# Nanobody design against a bacterial nucleotidyltransferase

Target nucleotidyltransferase: MTKFQSLYEDFRSALERFDEILKEPKNDIVRDSAIKRFELVFELAWKTTKAYLEDYHNGTCVSPRECFREAFRIGLIEHDEHWIGMTATRNYTVHAYKQALAEKIYVELPQTLIMFKKLAEAFEKNKSA

Starting nanobody, numbered sequentially along the chain: EVQLVESGGGLVQPGGSLRLSCTASGMDYGGFFSGWYRQAPGNQRELAATIGILGTTLYADSVKGRFTISRDKNTVYLQMNSLKPEDTAVYYCHLILAADEFEIGEYWGQGTQVTVSS

Co-folded model of the target and the binder:
């Protein structure tokens, strides 16, 4: 099993749990859990991209921003202004102890789920090919 | 230092339209949460609309379908259509920005008056 394949399995597992929590009726516990699961999925998304570049494209990246830029360059993801916005959103989660901010972050999480699912689909296509 | 400059308020007849704008200056940025709140005399300040870093919008029930929030770089807009007398209020631009990993700034504009009257 390659490094990419191992990380991709972790990414898919984390993504499933993120999807599950976003289906729950909202309350403070669901909100805070969803933010934590977003953080994990985000970390796995760019680390899986890094492993993908290293294993298949003679490349690498060392930050979320760089990894998503490289993913766009090689066609793994589509137009990427939202990926830059998602990186900014992740940075704001360190302040999610402020309830007003946690609420604003939570509202954006369904859009992030859609983007992570598209990335998972892109990995799956390339994993099989 | 971050400063918010609001414009676009005024007096308008019922059914009319106004476009509020709020330009943020004094910062270099990677994304921020922003919105418009309003306060009628004798009432608490209430949310009208917000727009998140990813462009996700939320609207108060009282303005849905009539107001549209948008953002272009450092300027946040509120397009207000089909205005009603109940929309009369001072409208405040609101912005949340992380200055660094230790600090979050919350900024309010001075307010712009919107009056909807015959």
């Amino acid at each position: 099993m390659t490094k990419f394949q191992s990380l991709y399995e972790d990414f898919r597992s984390a993504l499933e749990r993120f999807d599950e929590i976003l289906k729950e009726p909202k309350n403070d516990i669901v909100r805070d859990s969803a933010i934590k699961r977003f953080e994990l999925v985000f970390e796995l998304a760019w680390k899986t991209t890094k492993a993908y570049l290293e294993d298949y494209h003679n490349g690498t990246c060392v930050s979320p921003r760089e990894c998503f830029r490289e993913a766009f360059r090689i066609g793994l993801i589509e137009h990427d202004e939202h990926w830059i916005g998602m990186t900014a959103t992740r940075n704001y989660t360190v302040h999610a102890y402020k309830q007003a901010l946690a609420e604003k972050i939570y509202v954006e999480l369904p859009q992030t789920l859609i983007m992570f699912k598209k990335l998972a689909e892109a990995f799956e296509k390339n994993k099989s090919a | 230092e971050v400063q918010l400059v609001e414009s676009g308020g005024g007096l308008v007849q019922p059914g009319g339209s106004l476009r509020l704008s709020c330009t943020a200056s004094g910062m270099d940025y990677g994304g921020f949460f922003s919105g418009w709140y309003r306060q009628a005399p004798g009432n608490q300040r209430e949310l009208a609309a917000t727009i998140g870093i990813l462009g996700t919008t939320l609207y108060a029930d009282s303005v849905k379908g009539r107001f549209t929030i948008s953002r272009d770089k450092n300027t946040v807009y509120l397009q207000m259509n089909s205005l009603k007398p109940e929309d009369t209020a001072v409208y405040y631009c609101h912005l949340i920005l992380a200055a660094d990993e230790f600090e979050i700034g919350e900024y309010w504009g001075q307010g712009t008056q919107v009056t909807v009257s015959s």

All structures and effects on binding described here come from computation, not experiment.

## 1. Binder positions 50, 55, 99 and 104

Introducing p.Thr50Tyr + p.Gly55His + p.Ala99Glu + p.Ile104Phe is predicted to raise binding over the starting design. In CDR2, Tyr50 rests against target Lys104, which threonine only grazed, while His55 loses the backbone hydrogen bond that glycine made to target Glu108. In CDR3, Glu99, like the alanine before it, finds no steady partner. Phe104 keeps isoleucine's contact with target His95 and Lys98 but gives up Tyr92 and Leu101.

Elsewhere, binder Tyr37 gains a hydrogen bond to target Lys104, binder Thr56 gains one to target Glu108, and binder Phe33 now meets that glutamate too. A closer fit around these charged residues may explain the gain, though no single replacement can be credited. This candidate becomes the reference, the design that later candidates build on and are compared with.

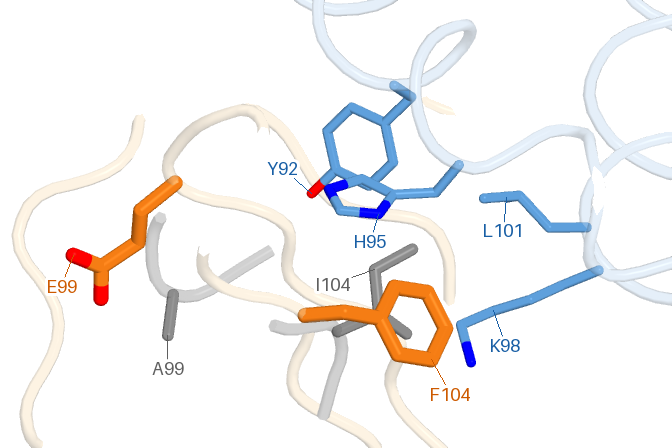
Replacements p.Ile104Phe + p.Ala99Glu near target Tyr92, His95, Lys98 and Leu101, with old side chains gray, new ones orange and target residues blue. The close-ups each come from a single predicted structure, whose polar contacts are dashed; the description keeps to bonds found in a majority of the models.

## 2. Binder positions 33, 50, 53 and 54

The candidate p.Phe33Val + p.Tyr50Thr + p.Ile53Lys + p.Leu54Ile is flagged as probably far looser than the reference. It yields no reliable bound structure, so only the old contacts are known. Phe33 in CDR1 lies against target Tyr92, Leu101, Lys104, Ile105 and Glu108, while binder Ile53 covers target Gly85, Ala88 and Tyr92. Shrinking the first and charging the second plausibly disrupts this largely nonpolar core, but the other replacements may contribute.

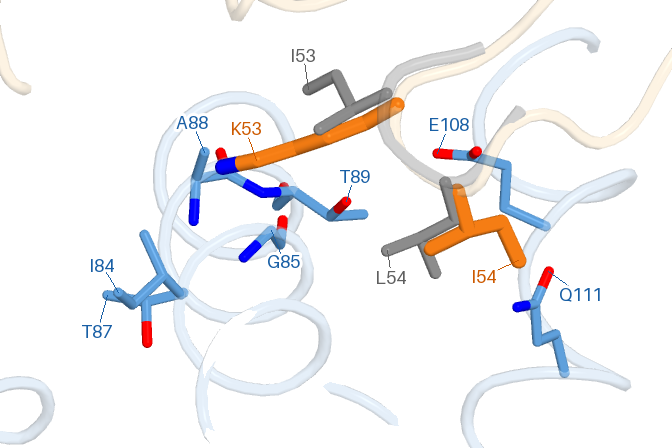
Replacements p.Leu54Ile + p.Ile53Lys, laid onto the reference pose, near target Gly85, Ala88, Thr89 and Glu108.

## 3. Binder positions 50 and 54

The predicted annotation for p.Tyr50Arg + p.Leu54Ile is strongly affinity-reducing. Arg50 still lies against target Lys104, but now brings positive charges together, and the hydrogen bond from binder Tyr37 to that lysine disappears. Ile54 retains most of leucine's contacts but loses target Met86, and binder Ile96 lets go of target Tyr92 and Leu101. Repulsion is a likely cause, though it is not tested separately.

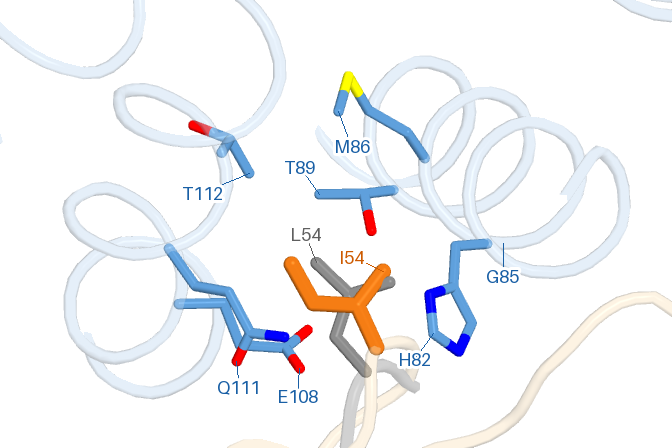
Replacement p.Leu54Ile near target Gly85, Met86, Glu108 and Gln111.

## 4. Binder positions 33, 54, 98 and 101

Modelled binding by the p.Phe33Asp + p.Leu54Asp + p.Ala98Ser + p.Glu101Ile variant trails the reference by a wide margin. No trustworthy pose emerges. In the reference, binder Phe33 and Leu54 both touch target Glu108, so the aspartates would replace hydrophobic contact with negative charge beside an acid. The changes to binder Ala98, against target Tyr92, and binder Glu101, against target Val94, cannot be judged separately.

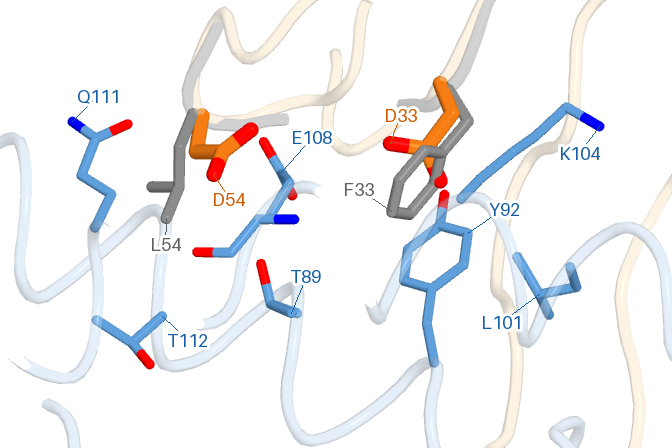
Replacements p.Phe33Asp + p.Leu54Asp, laid onto the reference pose, near target Tyr92, Leu101, Lys104 and Glu108.

## 5. Binder positions 33, 56, 98 and 101

The p.Phe33Asp + p.Thr56Ser + p.Ala98Ser + p.Glu101Phe variant shows much poorer predicted binding. Its placement is again uncertain, even with binder Leu54 intact. Serine at 56 lacks the methyl group of a threonine that lies against target Val107 and Glu108. Loss of the binder's Phe33 ring is the stronger suspect, although p.Ala98Ser is also shared with the previous candidate.

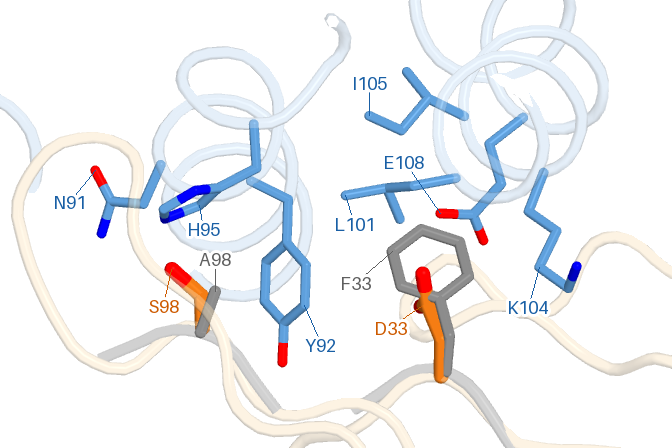
Replacements p.Phe33Asp + p.Ala98Ser, laid onto the reference pose, near target Tyr92, His95, Leu101 and Ile105.

## 6. Binder positions 30 and 105

Introducing p.Gly30Ser + p.Gly105Leu is expected to raise binding. Neither position, in CDR1 and CDR3 respectively, touches the target consistently before or after, although binder Ala98 gains contact with target His95. Replacing flexible glycines may steady the loops, but the contacts do not establish a cause. This candidate becomes the reference.

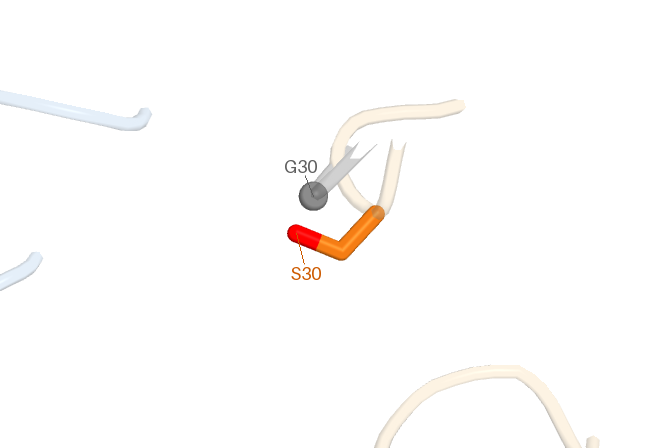
Replacement p.Gly30Ser, with no target residue close enough to be drawn.

## 7. Binder positions 29, 50, 55 and 98

The candidate p.Tyr29Leu + p.Tyr50Trp + p.Gly55His's successor p.His55Lys + p.Ala98Arg is flagged as probably much looser than the reference. Trp50 extends to target Val107, Lys55 makes a backbone hydrogen bond to target Glu108, and Arg98 reaches target Asn91, hydrogen bonding to its backbone. However, Leu29 loses tyrosine's contact with target Ala88, binder Phe33 slips off target Ile105 and Glu108, and binder Thr56 loses its hydrogen bond to that glutamate. The larger side chains may win their contacts by displacing the core.

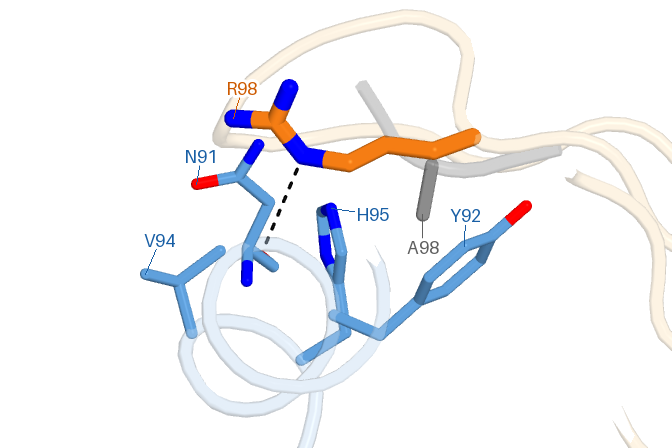
Replacement p.Ala98Arg near target Asn91, Tyr92, Val94 and His95.

## 8. Binder positions 33 and 50

For p.Phe33Glu + p.Tyr50Thr, the computed annotation is strongly affinity-reducing. The complex cannot be placed with confidence. Both rings removed lie against target Lys104 in the reference. Glutamate could in principle pair with that lysine, but seems a poor substitute for phenylalanine against target Tyr92, Leu101 and Ile105.

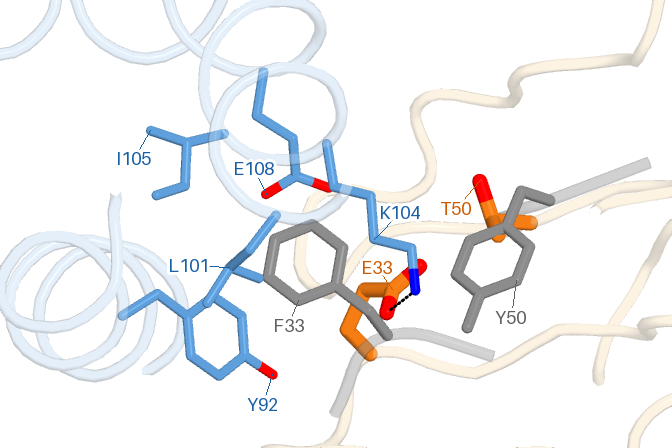
Replacements p.Phe33Glu + p.Tyr50Thr, laid onto the reference pose, near target Tyr92, Leu101, Lys104 and Ile105.

## 9. Binder positions 29 and 97

Predicted binding by the p.Tyr29Leu + p.Leu97Tyr variant trails that of the reference. Leu29 again fails to reach target Ala88, and Tyr97, like the leucine it replaces, only brushes target Tyr92. Binder Leu58 and Ile96 gain contact with target Val107 and Tyr92 respectively, but binder Ala98 and Glu103 both lose hold of target His95. The losses at Ala88 and His95 on the target may outweigh those gains.

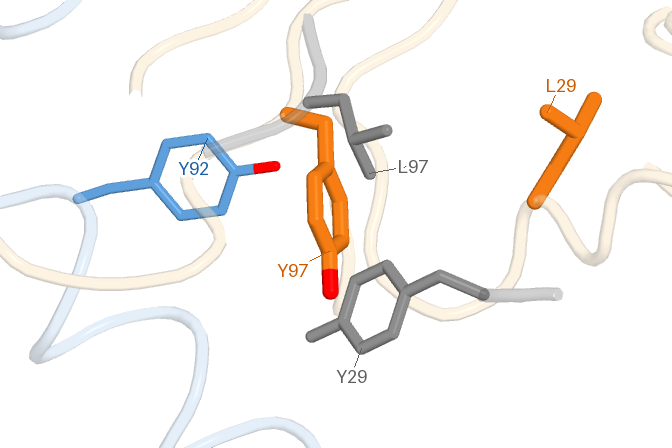
Replacements p.Tyr29Leu + p.Leu97Tyr near target Tyr92, with the old binder laid onto the new pose.

## 10. Binder position 50

The p.Tyr50Glu variant shows poorer modelled binding. Glu50 forms a salt bridge with target Lys104, and binder Leu54 and His55 pick up contacts nearby, yet these do not compensate. This lone replacement shows that tyrosine is preferred to a complementary charge here. The ring may cover the lysine's hydrocarbon stem better, while glutamate is costly to strip of water.

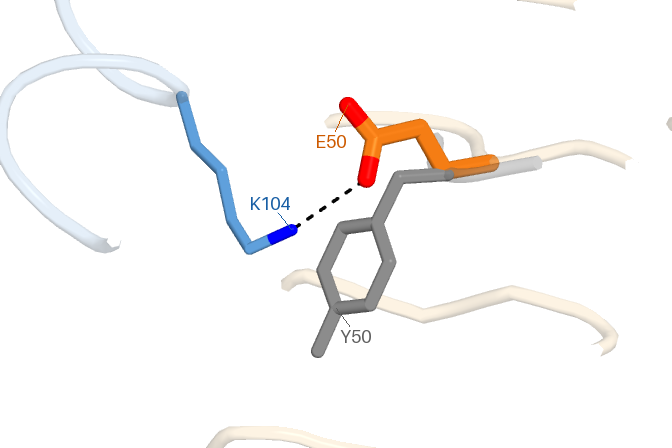
Replacement p.Tyr50Glu beside target Lys104.

## 11. Binder positions 54, 58, 100 and 101

Introducing p.Leu54Tyr + p.Leu58Tyr + p.Asp100Asn + p.Glu101Gln is predicted to lower binding sharply. Tyr54 leaves target Gly85, reaches Gln111 and Thr112, and hydrogen bonds to Thr89, while Tyr58 has no steady partner. In CDR3, Gln101 adds contact with target Asn91, but Asn100 loses aspartate's backbone hydrogen bond to target His95. Binder Ala98 and Glu103 also release that histidine, suggesting that the loop has shifted unfavorably.

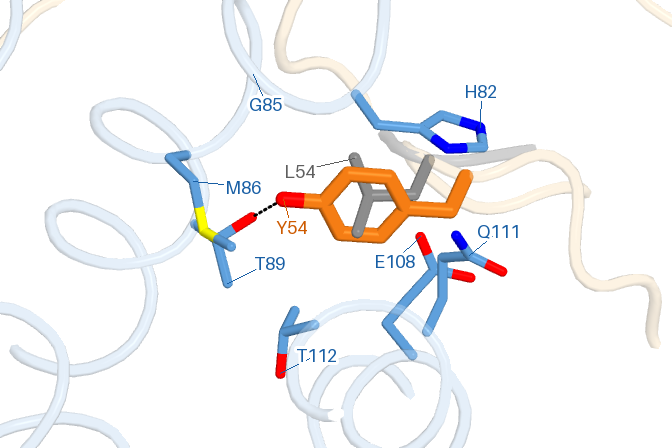
Replacement p.Leu54Tyr near target His82, Thr89, Glu108, Gln111 and Thr112.

## 12. Binder positions 52 and 99

The candidate p.Gly52Lys + p.Glu99Ser is flagged as probably far looser than the reference. No dependable pose is found. Binder Gly52 only skims target Glu108, and binder Glu99 only skims target Asn91, so the old contacts explain little. Despite its attractive charge, lysine may not fit where CDR2 runs close to the target.

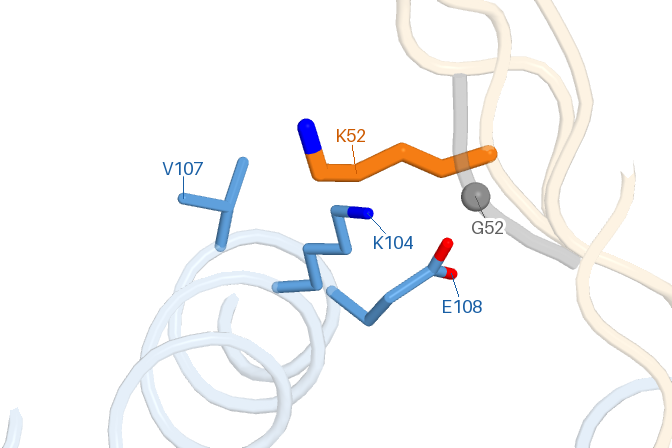
Replacement p.Gly52Lys near target Lys104, Val107 and Glu108.

## 13. Binder positions 54 and 101

The predicted annotation for p.Leu54Phe + p.Glu101Asp is strongly affinity-reducing. Phe54 adds target Met86, Gln111 and Thr112 to leucine's contacts, while the shorter Asp101 no longer reaches target Val94. Binder Asp100 forms a salt bridge with target Arg65, but it and binder Ala98 and Glu103 all lose target His95. As in candidate 11, a ring at 54 and a change at 101 accompany release of this histidine, and either could be responsible.

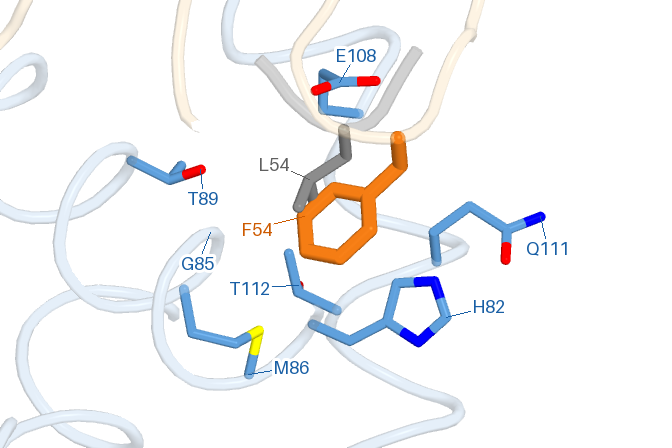
Replacement p.Leu54Phe near target His82, Gly85, Met86, Gln111 and Thr112.

## 14. Binder positions 53 and 98

Computed binding by the p.Ile53Val + p.Ala98Gly variant falls below that of the reference. Both positions keep their backbone hydrogen bonds, but Val53 loses target Ala88, and Gly98 loses alanine's packing against target Tyr92 and His95. Binder Thr56 also drops its hydrogen bond to target Glu108, although binder His55 gains a backbone one. Trimming these side chains probably leaves gaps in a snug fit.

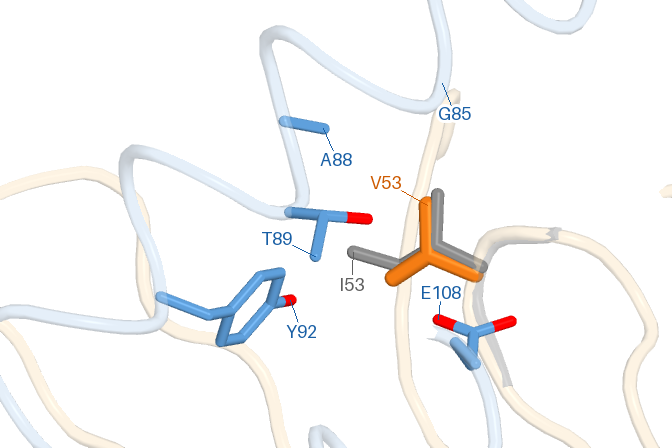
Replacement p.Ile53Val near target Gly85, Ala88, Tyr92 and Glu108.

## 15. Binder position 104

The p.Phe104Tyr variant shows better predicted binding. Tyr104 lies against target His95, Lys98 and Leu101, just as phenylalanine does in the reference. Binder Ala98 gains a backbone hydrogen bond to target His95, and binder Glu99 settles against target Ala88 and hydrogen bonds to Asn91, while binder Glu101 leaves target Val94. The added hydroxyl has no evident bond of its own to the target, so it may help by reseating CDR3. This candidate becomes the reference.

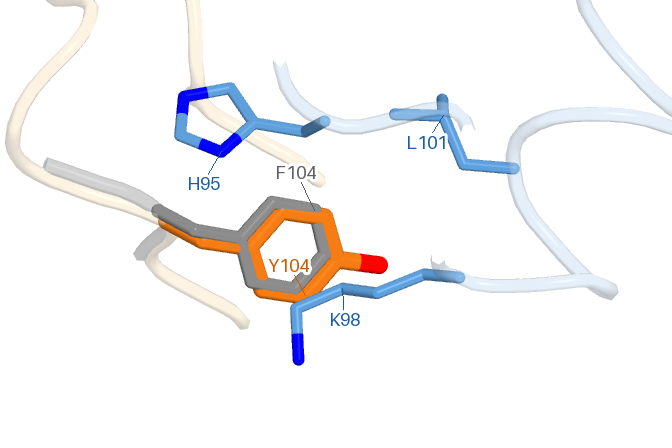
Replacement p.Phe104Tyr near target His95, Lys98 and Leu101.

## Resulting design

Candidate 15 is the best overall, with a confidently modelled interface and predicted binding far above that of the starting nanobody. Relative to the start, it carries p.Gly30Ser + p.Thr50Tyr + p.Gly55His + p.Ala99Glu + p.Ile104Tyr + p.Gly105Leu.

Final sequence: EVQLVESGGGLVQPGGSLRLSCTASGMDYSGFFSGWYRQAPGNQRELAAYIGILHTTLYADSVKGRFTISRDKNTVYLQMNSLKPEDTAVYYCHLILAEDEFEYLEYWGQGTQVTVSS

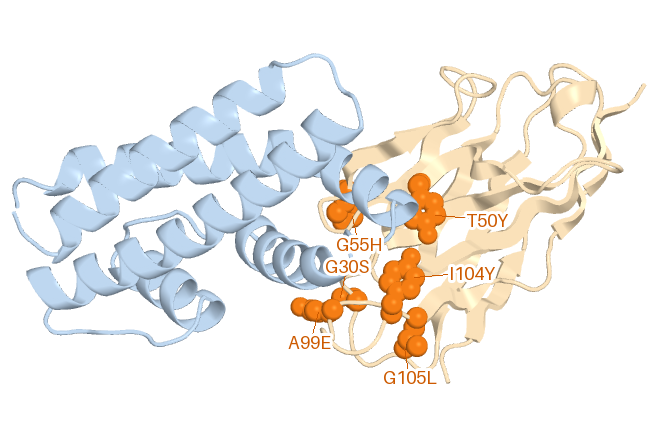
The whole final complex, with the target pale blue, the binder pale orange and side chains that differ from the start shown as orange spheres.

## What the target wants

The predictions favor nonpolar cover for the target's helical surface around Tyr92, Leu101 and Ile105, with binder Phe33 at its center. Every candidate replacing that ring loses a reliable pose, though always alongside other changes. At target Lys104, they favor binder Tyr50 over either charge, with a hydrogen bond from framework Tyr37.

In CDR2, aliphatic Ile53 and Leu54 suit the patch around target Gly85, and their backbones join binder Thr56 in hydrogen bonding to target Glu108. In CDR3, the favored arrangement has a small Ala98 against target Tyr92, Glu99 at target Asn91, and Tyr104 over target His95, Lys98 and Leu101. Backbone hydrogen bonds from binder Ala98, Asp100 and Glu103 hold target His95.

The predictions argue against combinations that charge or shrink the binder's nonpolar core, add bulk at binder positions 52, 54 or 98, or loosen the hold on target His95. New contacts, even salt bridges, are not enough to make a candidate better.